Nanobody variants against a putative integrase from Pseudomonadota

A tyrosine on one helix of the target, a putative integrase from Pseudomonadota, meets both the CDR2 and CDR3 loops of the starting nanobody. Around it lie acidic side chains, several arginines and the target's N-terminus. All structures and binding effects described here are inferred by computation, and none is observed in an experiment.

Target sequence: MTSLSEVNFKQNYQTHLKHLKLKGLQPKTVDAYSRAIRRFGEYFDHQLNDLSETQLLEYFSDLLETHSWSSVKLDLYGLKFFYIHVLHKLWLHLDLIKPPKPNACRTSSLLRKPSVCS

Starting nanobody: EVQLVESGGGVVQPGGSLRLSCAASGFTLYHYRMYWYRQAAGIERELIAYITPGGITRYVDSVKGRFTISRDNSENTMYLQMNSLRAEDTGLYYCARGPRFAQSPSEKPEDIPHWGQGTLVTVSS

In silico complex, binder last:
């Protein structure tokens, strides 16, 4: 089924690609930000303009069940880019959600050993 | 494993109503794009409606305004409320599970791996 929102999304997606190209980003980053928008668009049937904070939290929470934090971070950055440069909206609804940073304590654990560091 | 079980089909008069159910097991229903298809005798399955993981519904023109998809996430069940039924709505109704995180989901039946067995709806005068 093709809808008006899908037509508008395809136009916005092409604009997204043009902006990514103009930023000189690495090809893998361009690909990741492009995939992020397609995935996000299909999840909400291309109705992206008026999503609530709750809908966005649900999306990323769902994504974390099947994707790494690195992948979710790339999706988040890709969507932020899209909202700012294509939709011309401030991205004020979500903080980046990521694992605790090891800077405060050195940990050599690839086994995810907890460190006493708060 | 993944299972889909439709129920609620039956015989109704034109103008009548039915509510179909699609009970899911082995997965969380609202994480997936879910479809309703129907198949009249001698015809291939046709998509009539879907609901996205984000809760957005779409309908083909022939059922728009008459059919409504809903979900009960606590019962892991999807519904199709069918109102103002017509003779041409007669057929076998299937629910199907689409993708969770697709970039270009297919609506072609041959590309969909998980189906229910169907429930028969007969609209007769």
């Amino acid at each position: 089924m093709t809808s008006l929102s899908e037509v508008n999304f395809k136009q916005n997606y092409q604009t997204h690609l043009k902006h990514l190209k103009l930023k000189g980003l690495q090809p893998k980053t361009v690909d990741a930000y492009s995939r992020a928008i397609r995935r996000f668009g299909e999840y909400f049937d291309h109705q992206l303009n008026d999503l609530s904070e709750t809908q966005l939290l649900e999306y990323f929470s769902d994504l974390l069940e099947t994707h790494s934090w690195s992948s979710v971070k790339l999706d988040l950055y890709g969507l932020k880019f899209f909202y700012i440069h294509v939709l011309h909206k401030l991205w004020l609804h979500l903080d980046l959600i990521k694992p605790p940073k090891p800077n405060a304590c050195r940990t050599s654990s690839l086994l995810r050993k907890p460190s006493v560091c708060s | 494993e993944v299972q889909l079980v439709e129920s609620g089909g039956g015989v109704v008069q034109p103008g009548g109503s039915l509510r179909l159910s699609c009970a899911a097991s082995g997965f969380t229903l609202y994480h997936y794009r879910m479809y309703w298809y129907r198949q009249a005798a001698g015809i291939e399955r046709e998509l009539i409606a879907y609901i996205t993981p984000g809760g957005i519904t779409r309908y083909v023109d022939s059922v728009k305004g008459r059919f409504t998809i809903s979900r009960d996430n606590s019962e892991n069940t999807m519904y199709l409320q069918m109102n103002s039924l017509r003779a041409e709505d007669t057929g076998l109704y299937y629910c199907a599970r689409g993708p969770r995180f697709a970039q270009s989901p297919s609506e072609k039946p041959e590309d969909i791996p998980h189906w229910g067995q169907g429930t028969l709806v007969t609209v007769s005068s």

Each trial makes replacements in the baseline, the best nanobody so far, and is judged against it. Numbering is sequential along each chain and follows no antibody scheme.

Trial 1. Problem: What does Q103P+E107S in CDR3 do? Solution: The pair is predicted to diminish binding. In the baseline, binder Gln103 rests against target Arg35 and Arg38 and hydrogen-bonds to the latter, while binder Glu107 bonds to the backbone of target Met1. Proline lacks the side-chain amide and serine has less reach, so either bond may fail, but the variant cannot be placed reliably on the target.

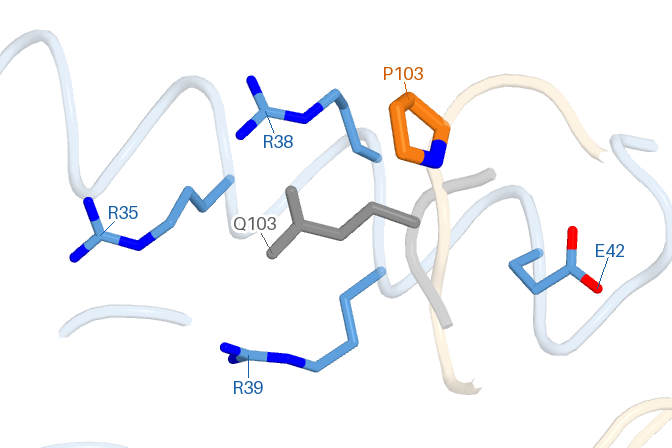
Q103P, with the old side chain in gray, the new one in orange, and target Arg35, Arg38, Arg39 and Glu42 in blue. Throughout, dashed lines are the polar contacts of just the one model drawn; the description keeps to bonds found in a majority of the models.

Trial 2. Problem: How does H31F+P105L+E107D, spanning CDR1 and CDR3, fare? Solution: It is predicted to bind worse. Binder His31 only grazes target Asp62 and Glu65, binder Pro105 lies against target Glu42, and binder Glu107 reaches target Met1. Larger hydrophobic groups may suit these acidic surroundings poorly, and aspartate may fall short, though no dependable model of the complex tests either idea.

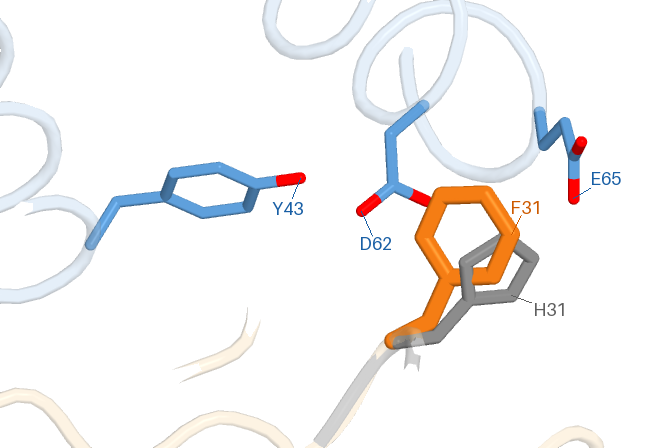
H31F near target Tyr43, Asp62 and Glu65, with the variant laid onto the baseline pose.

Trial 3. Problem: What about Q103P alone? Solution: This replacement is expected to reduce affinity. Proline cannot reproduce glutamine's side-chain hydrogen bond to target Arg38, and it also restricts the CDR3 backbone. The new contacts are uncertain, but the predicted loss arises without any change at binder position 107.

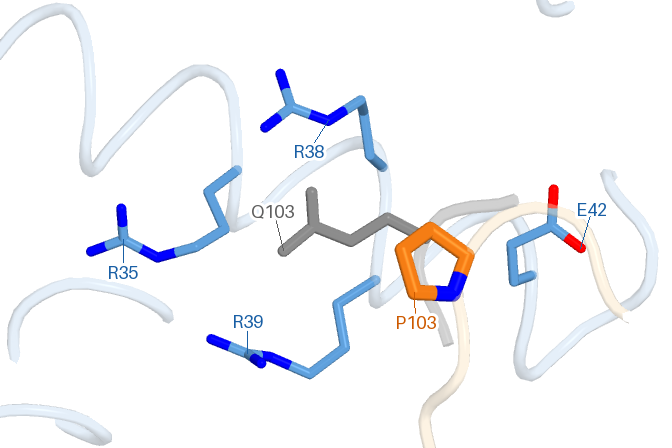
Q103P beside target Arg35, Arg38, Arg39 and Glu42.

Trial 4. Problem: What follows from G54W+F101Y, in CDR2 and CDR3? Solution: The result is a predicted loss. Binder Gly54 makes a backbone-to-backbone hydrogen bond with target Tyr43, and binder Phe101 nestles among target Arg39, Tyr43, Tyr59, Asp62, Leu63 and His67. A bulky indole or an added hydroxyl could crowd either spot. The variant's placement is unresolved, and neither replacement can be singled out.

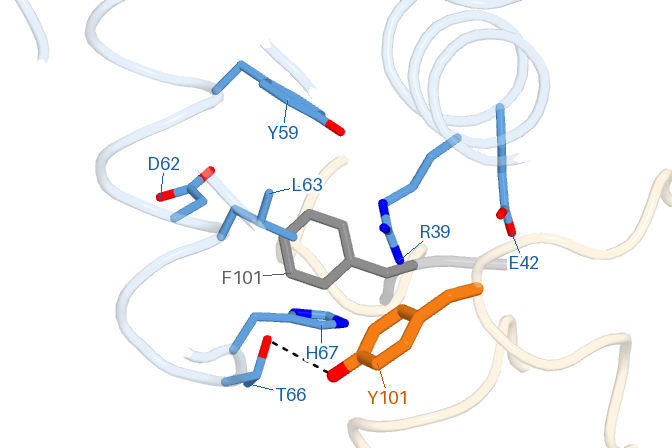
F101Y among target Arg39, Tyr59, Asp62, Leu63 and His67.

Trial 5. Problem: How does I56N+S104Y, in CDR2 and CDR3, compare? Solution: It is predicted to boost binding greatly. Binder Ser104 only brushes target Glu42, whereas Tyr104 lies against target Arg38 and hydrogen-bonds to it, as an aromatic ring bearing a hydroxyl is well suited to do. Binder Asn56 keeps isoleucine's contacts with target Phe44 and Asp45 while putting a polar group beside the acid. The new arginine contact is a plausible cause, but neither replacement is tested alone. Both enter the baseline.

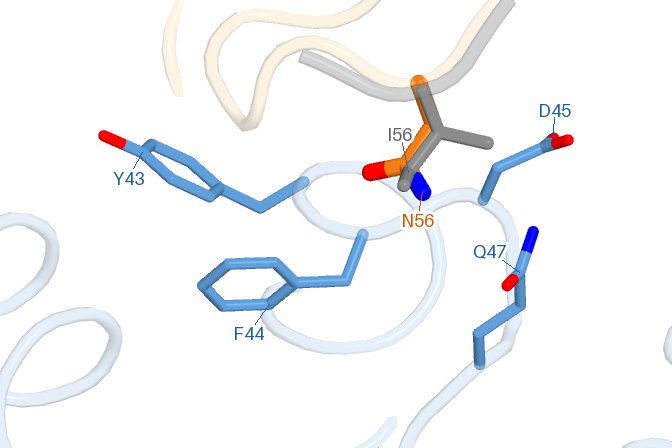
I56N beside target Tyr43, Phe44, Asp45 and Gln47.

Trial 6. Problem: What is the effect of H31K+T52L+R58K, across CDR1 and CDR2? Solution: The set is predicted to be very harmful. Binder Lys31 trades histidine's contact with target Asp62 for a salt bridge to Glu65. Binder Leu52 loses threonine's hydrogen bond to the backbone of target Tyr43, and binder Lys58 holds target Ser3 and Asp45 but releases Met1. The bonds from binder Tyr50 to target Asp45 and from binder Gly54 to target Tyr43 also vanish. The new salt bridge apparently cannot repay a disrupted CDR2 network.

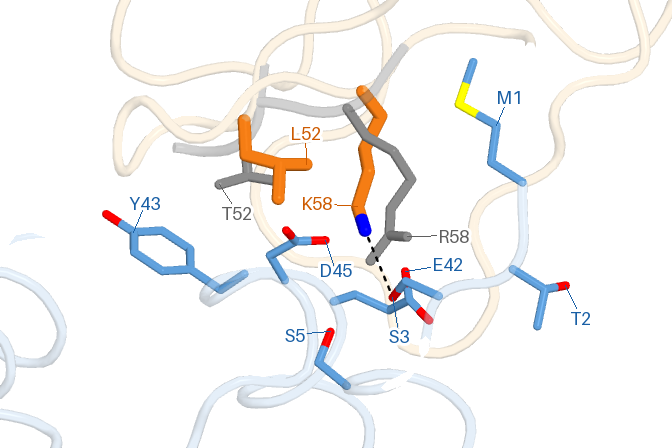
T52L+R58K with target Met1, Ser3, Tyr43 and Asp45.

Trial 7. Problem: Where does N56I+R58K+Q103F lead? Solution: It is expected to reduce affinity sharply, and no trustworthy bound arrangement emerges. Binder position 56 reverts to isoleucine. Lysine offers fewer bonding directions than binder Arg58, which links target Met1, Ser3 and Asp45, and phenylalanine cannot supply the hydrogen bond from binder Gln103 to target Arg38. Any of these may contribute.

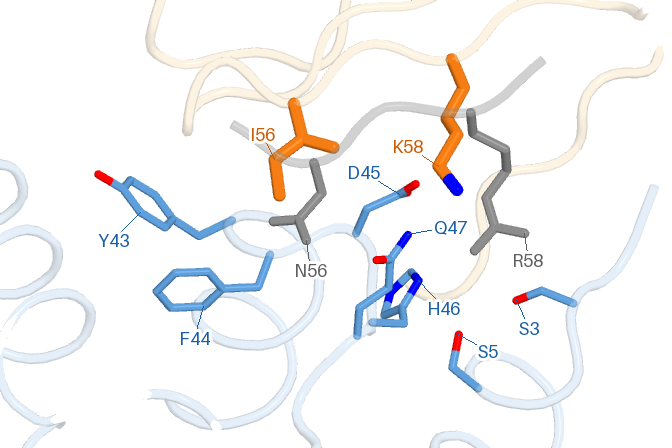
N56I+R58K near target Ser3, Ser5, Phe44 and Asp45.

Trial 8. Problem: What happens with R33K+G54L, in CDR1 and CDR2? Solution: The variant is predicted to bind far worse. Binder Lys33 keeps the salt bridge to target Glu42 but drops arginine's bond to that residue's backbone. Binder Leu54 touches target Phe44 and gives up glycine's bond to Tyr43. Although binder Ala102 now meets target Glu42, binder Thr52 and Pro53 lose their hold on target Tyr43, and binder Tyr50 its packing against target Asp45. This suggests that CDR2 is nudged out of position.

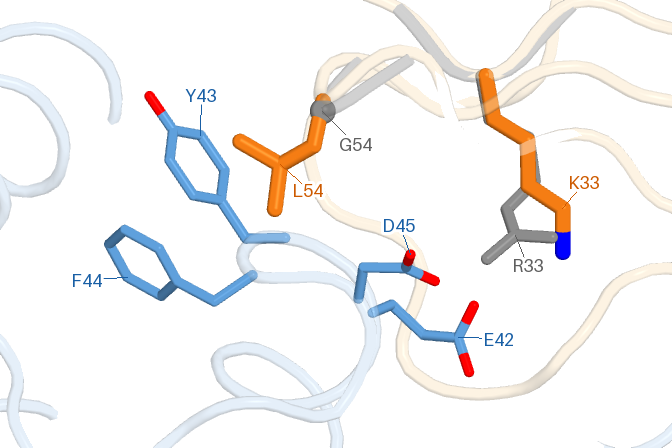
R33K+G54L with target Glu42, Tyr43, Phe44 and Asp45, the old binder laid onto the new pose.

Trial 9. Problem: How does the baseline respond to N56I+Q103P? Solution: There is a large predicted loss. The pair removes the binder's amides beside target Asp45 and Arg38, and the resulting complex is too uncertain to inspect. Q103P is already predicted to be harmful alone, so the share owed to N56I remains unknown.

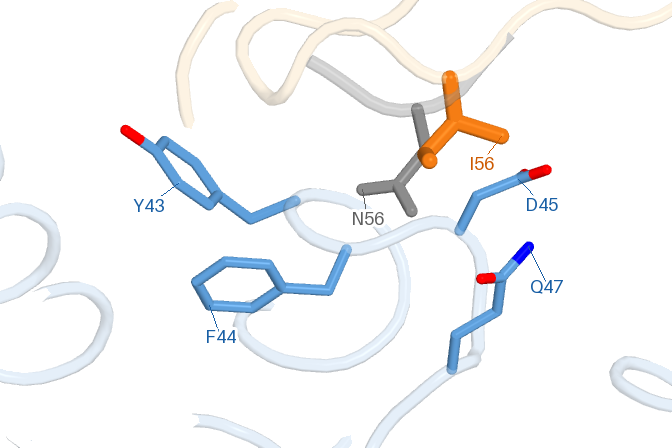
N56I next to target Tyr43, Phe44, Asp45 and Gln47.

Trial 10. Problem: What comes of P53L+R58S in CDR2? Solution: It is predicted to diminish binding severely. Binder Pro53 ordinarily leans on target Tyr43, while binder Arg58 pairs with target Asp45 and bonds to Met1 and Ser3. Serine has neither the charge nor the length for that role, a likely cost, although the variant has no reliable pose and leucine may matter too.

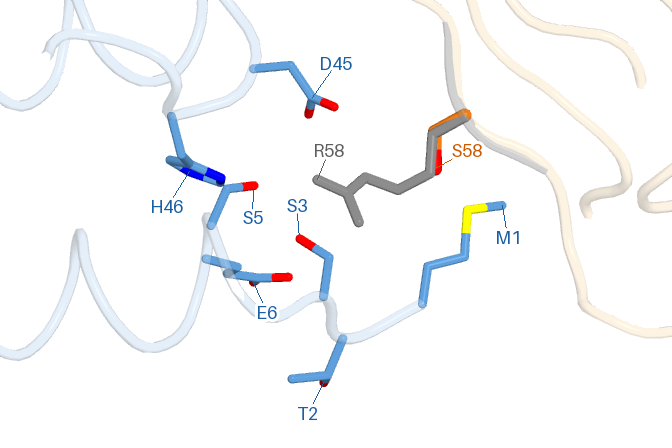
R58S near target Met1, Ser3, Ser5 and Asp45, with the variant laid onto the baseline pose.

Trial 11. Problem: What does P99E in CDR3 do? Solution: It is expected to enhance affinity. Neither proline nor glutamate keeps up any contact with the target here, though binder Gln103 gains one with target Arg39. The contacts do not directly explain the result, but the loop may settle differently without proline. Glu99 joins the baseline.

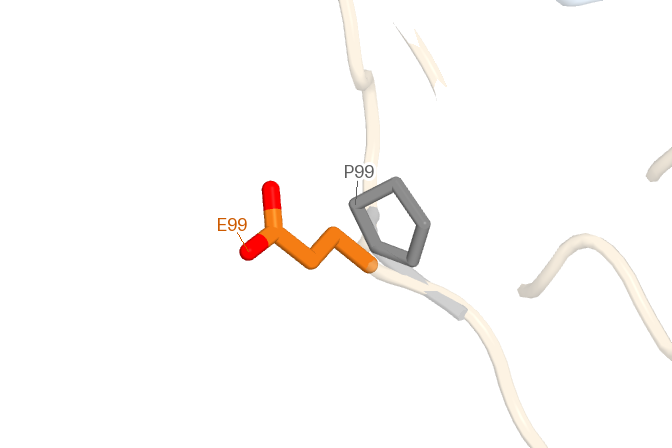
P99E, with no target residue close enough to be drawn.

Trial 12. Problem: How does H31N+T52F+Q103Y, involving every CDR, fare? Solution: It is predicted to bind much worse. In the baseline, binder His31 touches target Asp62, binder Thr52 bonds to the backbone of target Tyr43, and binder Gln103 fits among target Arg35, Arg38 and Arg39. Aromatic rings may be too bulky for the latter two positions, though the variant's own contacts cannot be established.

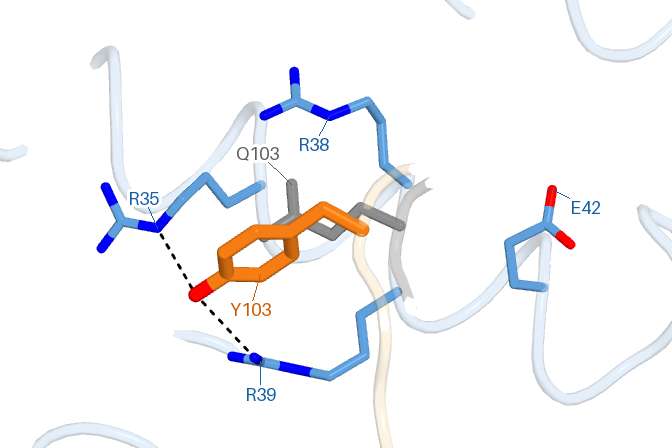
Q103Y beside target Arg35, Arg38, Arg39 and Glu42.

Trial 13. Problem: What is the effect of P53A in CDR2? Solution: It is predicted to be harmless, leaving binding about the same. Alanine rests on target Tyr43 as proline does, which suggests that this contact does not require the proline ring. The baseline keeps Pro53.

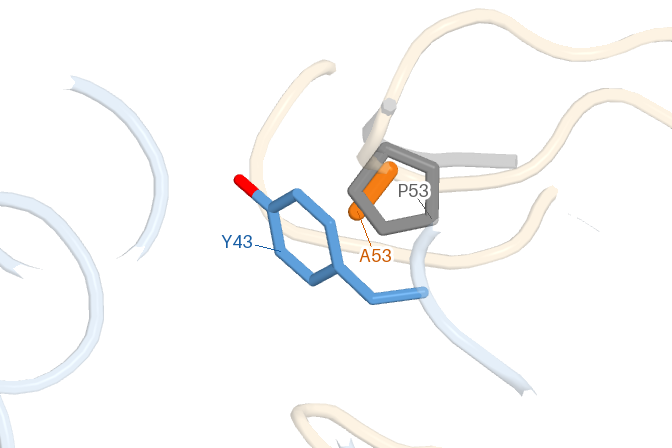
P53A beside target Tyr43.

Trial 14. Problem: What happens with F101S in CDR3? Solution: This replacement is predicted to be very harmful. The binder's phenyl ring occupies the pocket lined by target Tyr43, Tyr59, Leu63 and their neighbors. Small, polar serine presumably leaves that space unfilled, and no convincing bound structure is found.

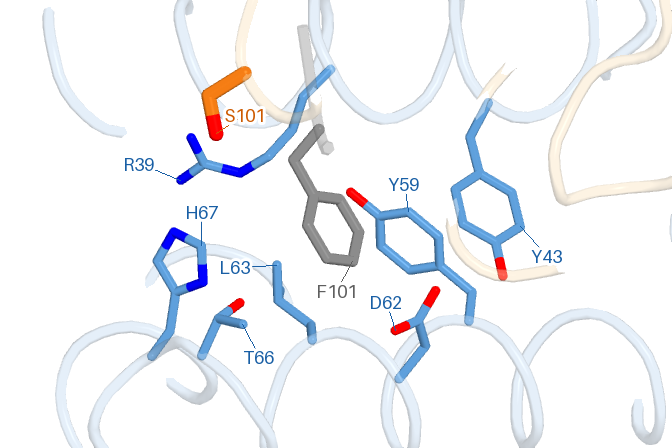
F101S among target Arg39, Tyr43, Tyr59, Leu63 and His67, with the variant laid onto the baseline pose.

Trial 15. Problem: How does R33K+P53Q+G54P, in CDR1 and CDR2, compare? Solution: It brings a predicted gain. Binder Lys33 retains only the salt bridge to target Glu42, and binder Gln53 still touches target Tyr43. Binder Pro54 exchanges glycine's backbone bond for packing against target Tyr43 and Phe44. Binder His31, Asn56 and Gln103 lose packing against target Asp62, Phe44 and Arg38, respectively. Since R33K also occurs in trial 8, the difference probably lies in CDR2, where compact proline may fit better than leucine, though Gln53 and Glu99 also distinguish this variant. All three replacements are carried forward.

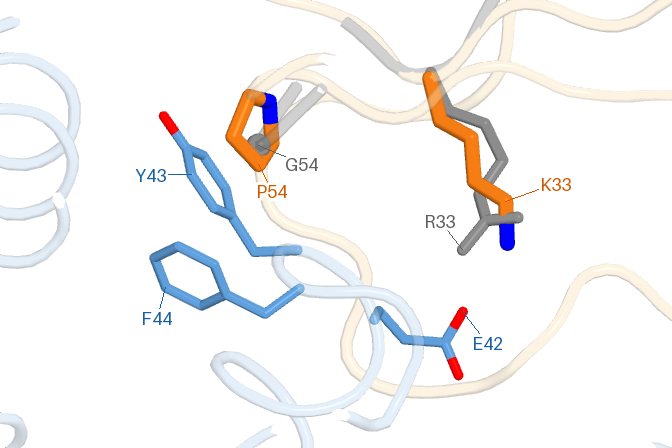
R33K+G54P with target Glu42, Tyr43 and Phe44.

The best design overall carries R33K+P53Q+G54P+I56N+P99E+S104Y and is predicted to bind far better than the start, with a confidently modelled interface.

Final nanobody: EVQLVESGGGVVQPGGSLRLSCAASGFTLYHYKMYWYRQAAGIERELIAYITQPGNTRYVDSVKGRFTISRDNSENTMYLQMNSLRAEDTGLYYCARGERFAQYPSEKPEDIPHWGQGTLVTVSS

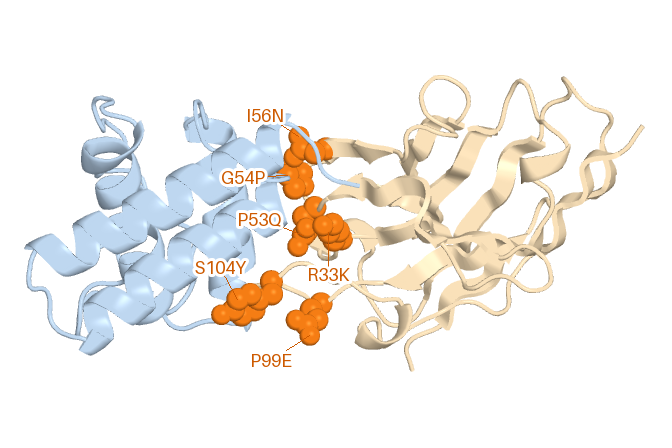
The whole final complex, with the target in pale blue, the binder in pale orange and side chains that differ from the start as orange spheres.

Against this target, the predictions favor phenylalanine at binder position 101, filling the pocket beside target Tyr43, with polar contacts around it. Binder Gln103 and Tyr104 hydrogen-bond to target Arg38. Positive side chains meet the target's acids: binder Lys33 or Arg33 at Glu42, binder Arg58 at Asp45, and binder Arg100, never varied, at Asp62 and Glu65. Binder Tyr50 and Arg58, with framework Leu47 and Val60, also cradle target Met1.

In CDR2, the predictions favor small Thr52 with the combination of Gln53, Pro54 and Asn56, and position 53 appears tolerant. In CDR3 they prefer glutamate to proline at position 99. They disfavor serine at 101 and proline at 103 and, on the weaker evidence of combined replacements, large hydrophobic groups at 52 or 54, aromatic rings at 103 and shorter side chains at 58.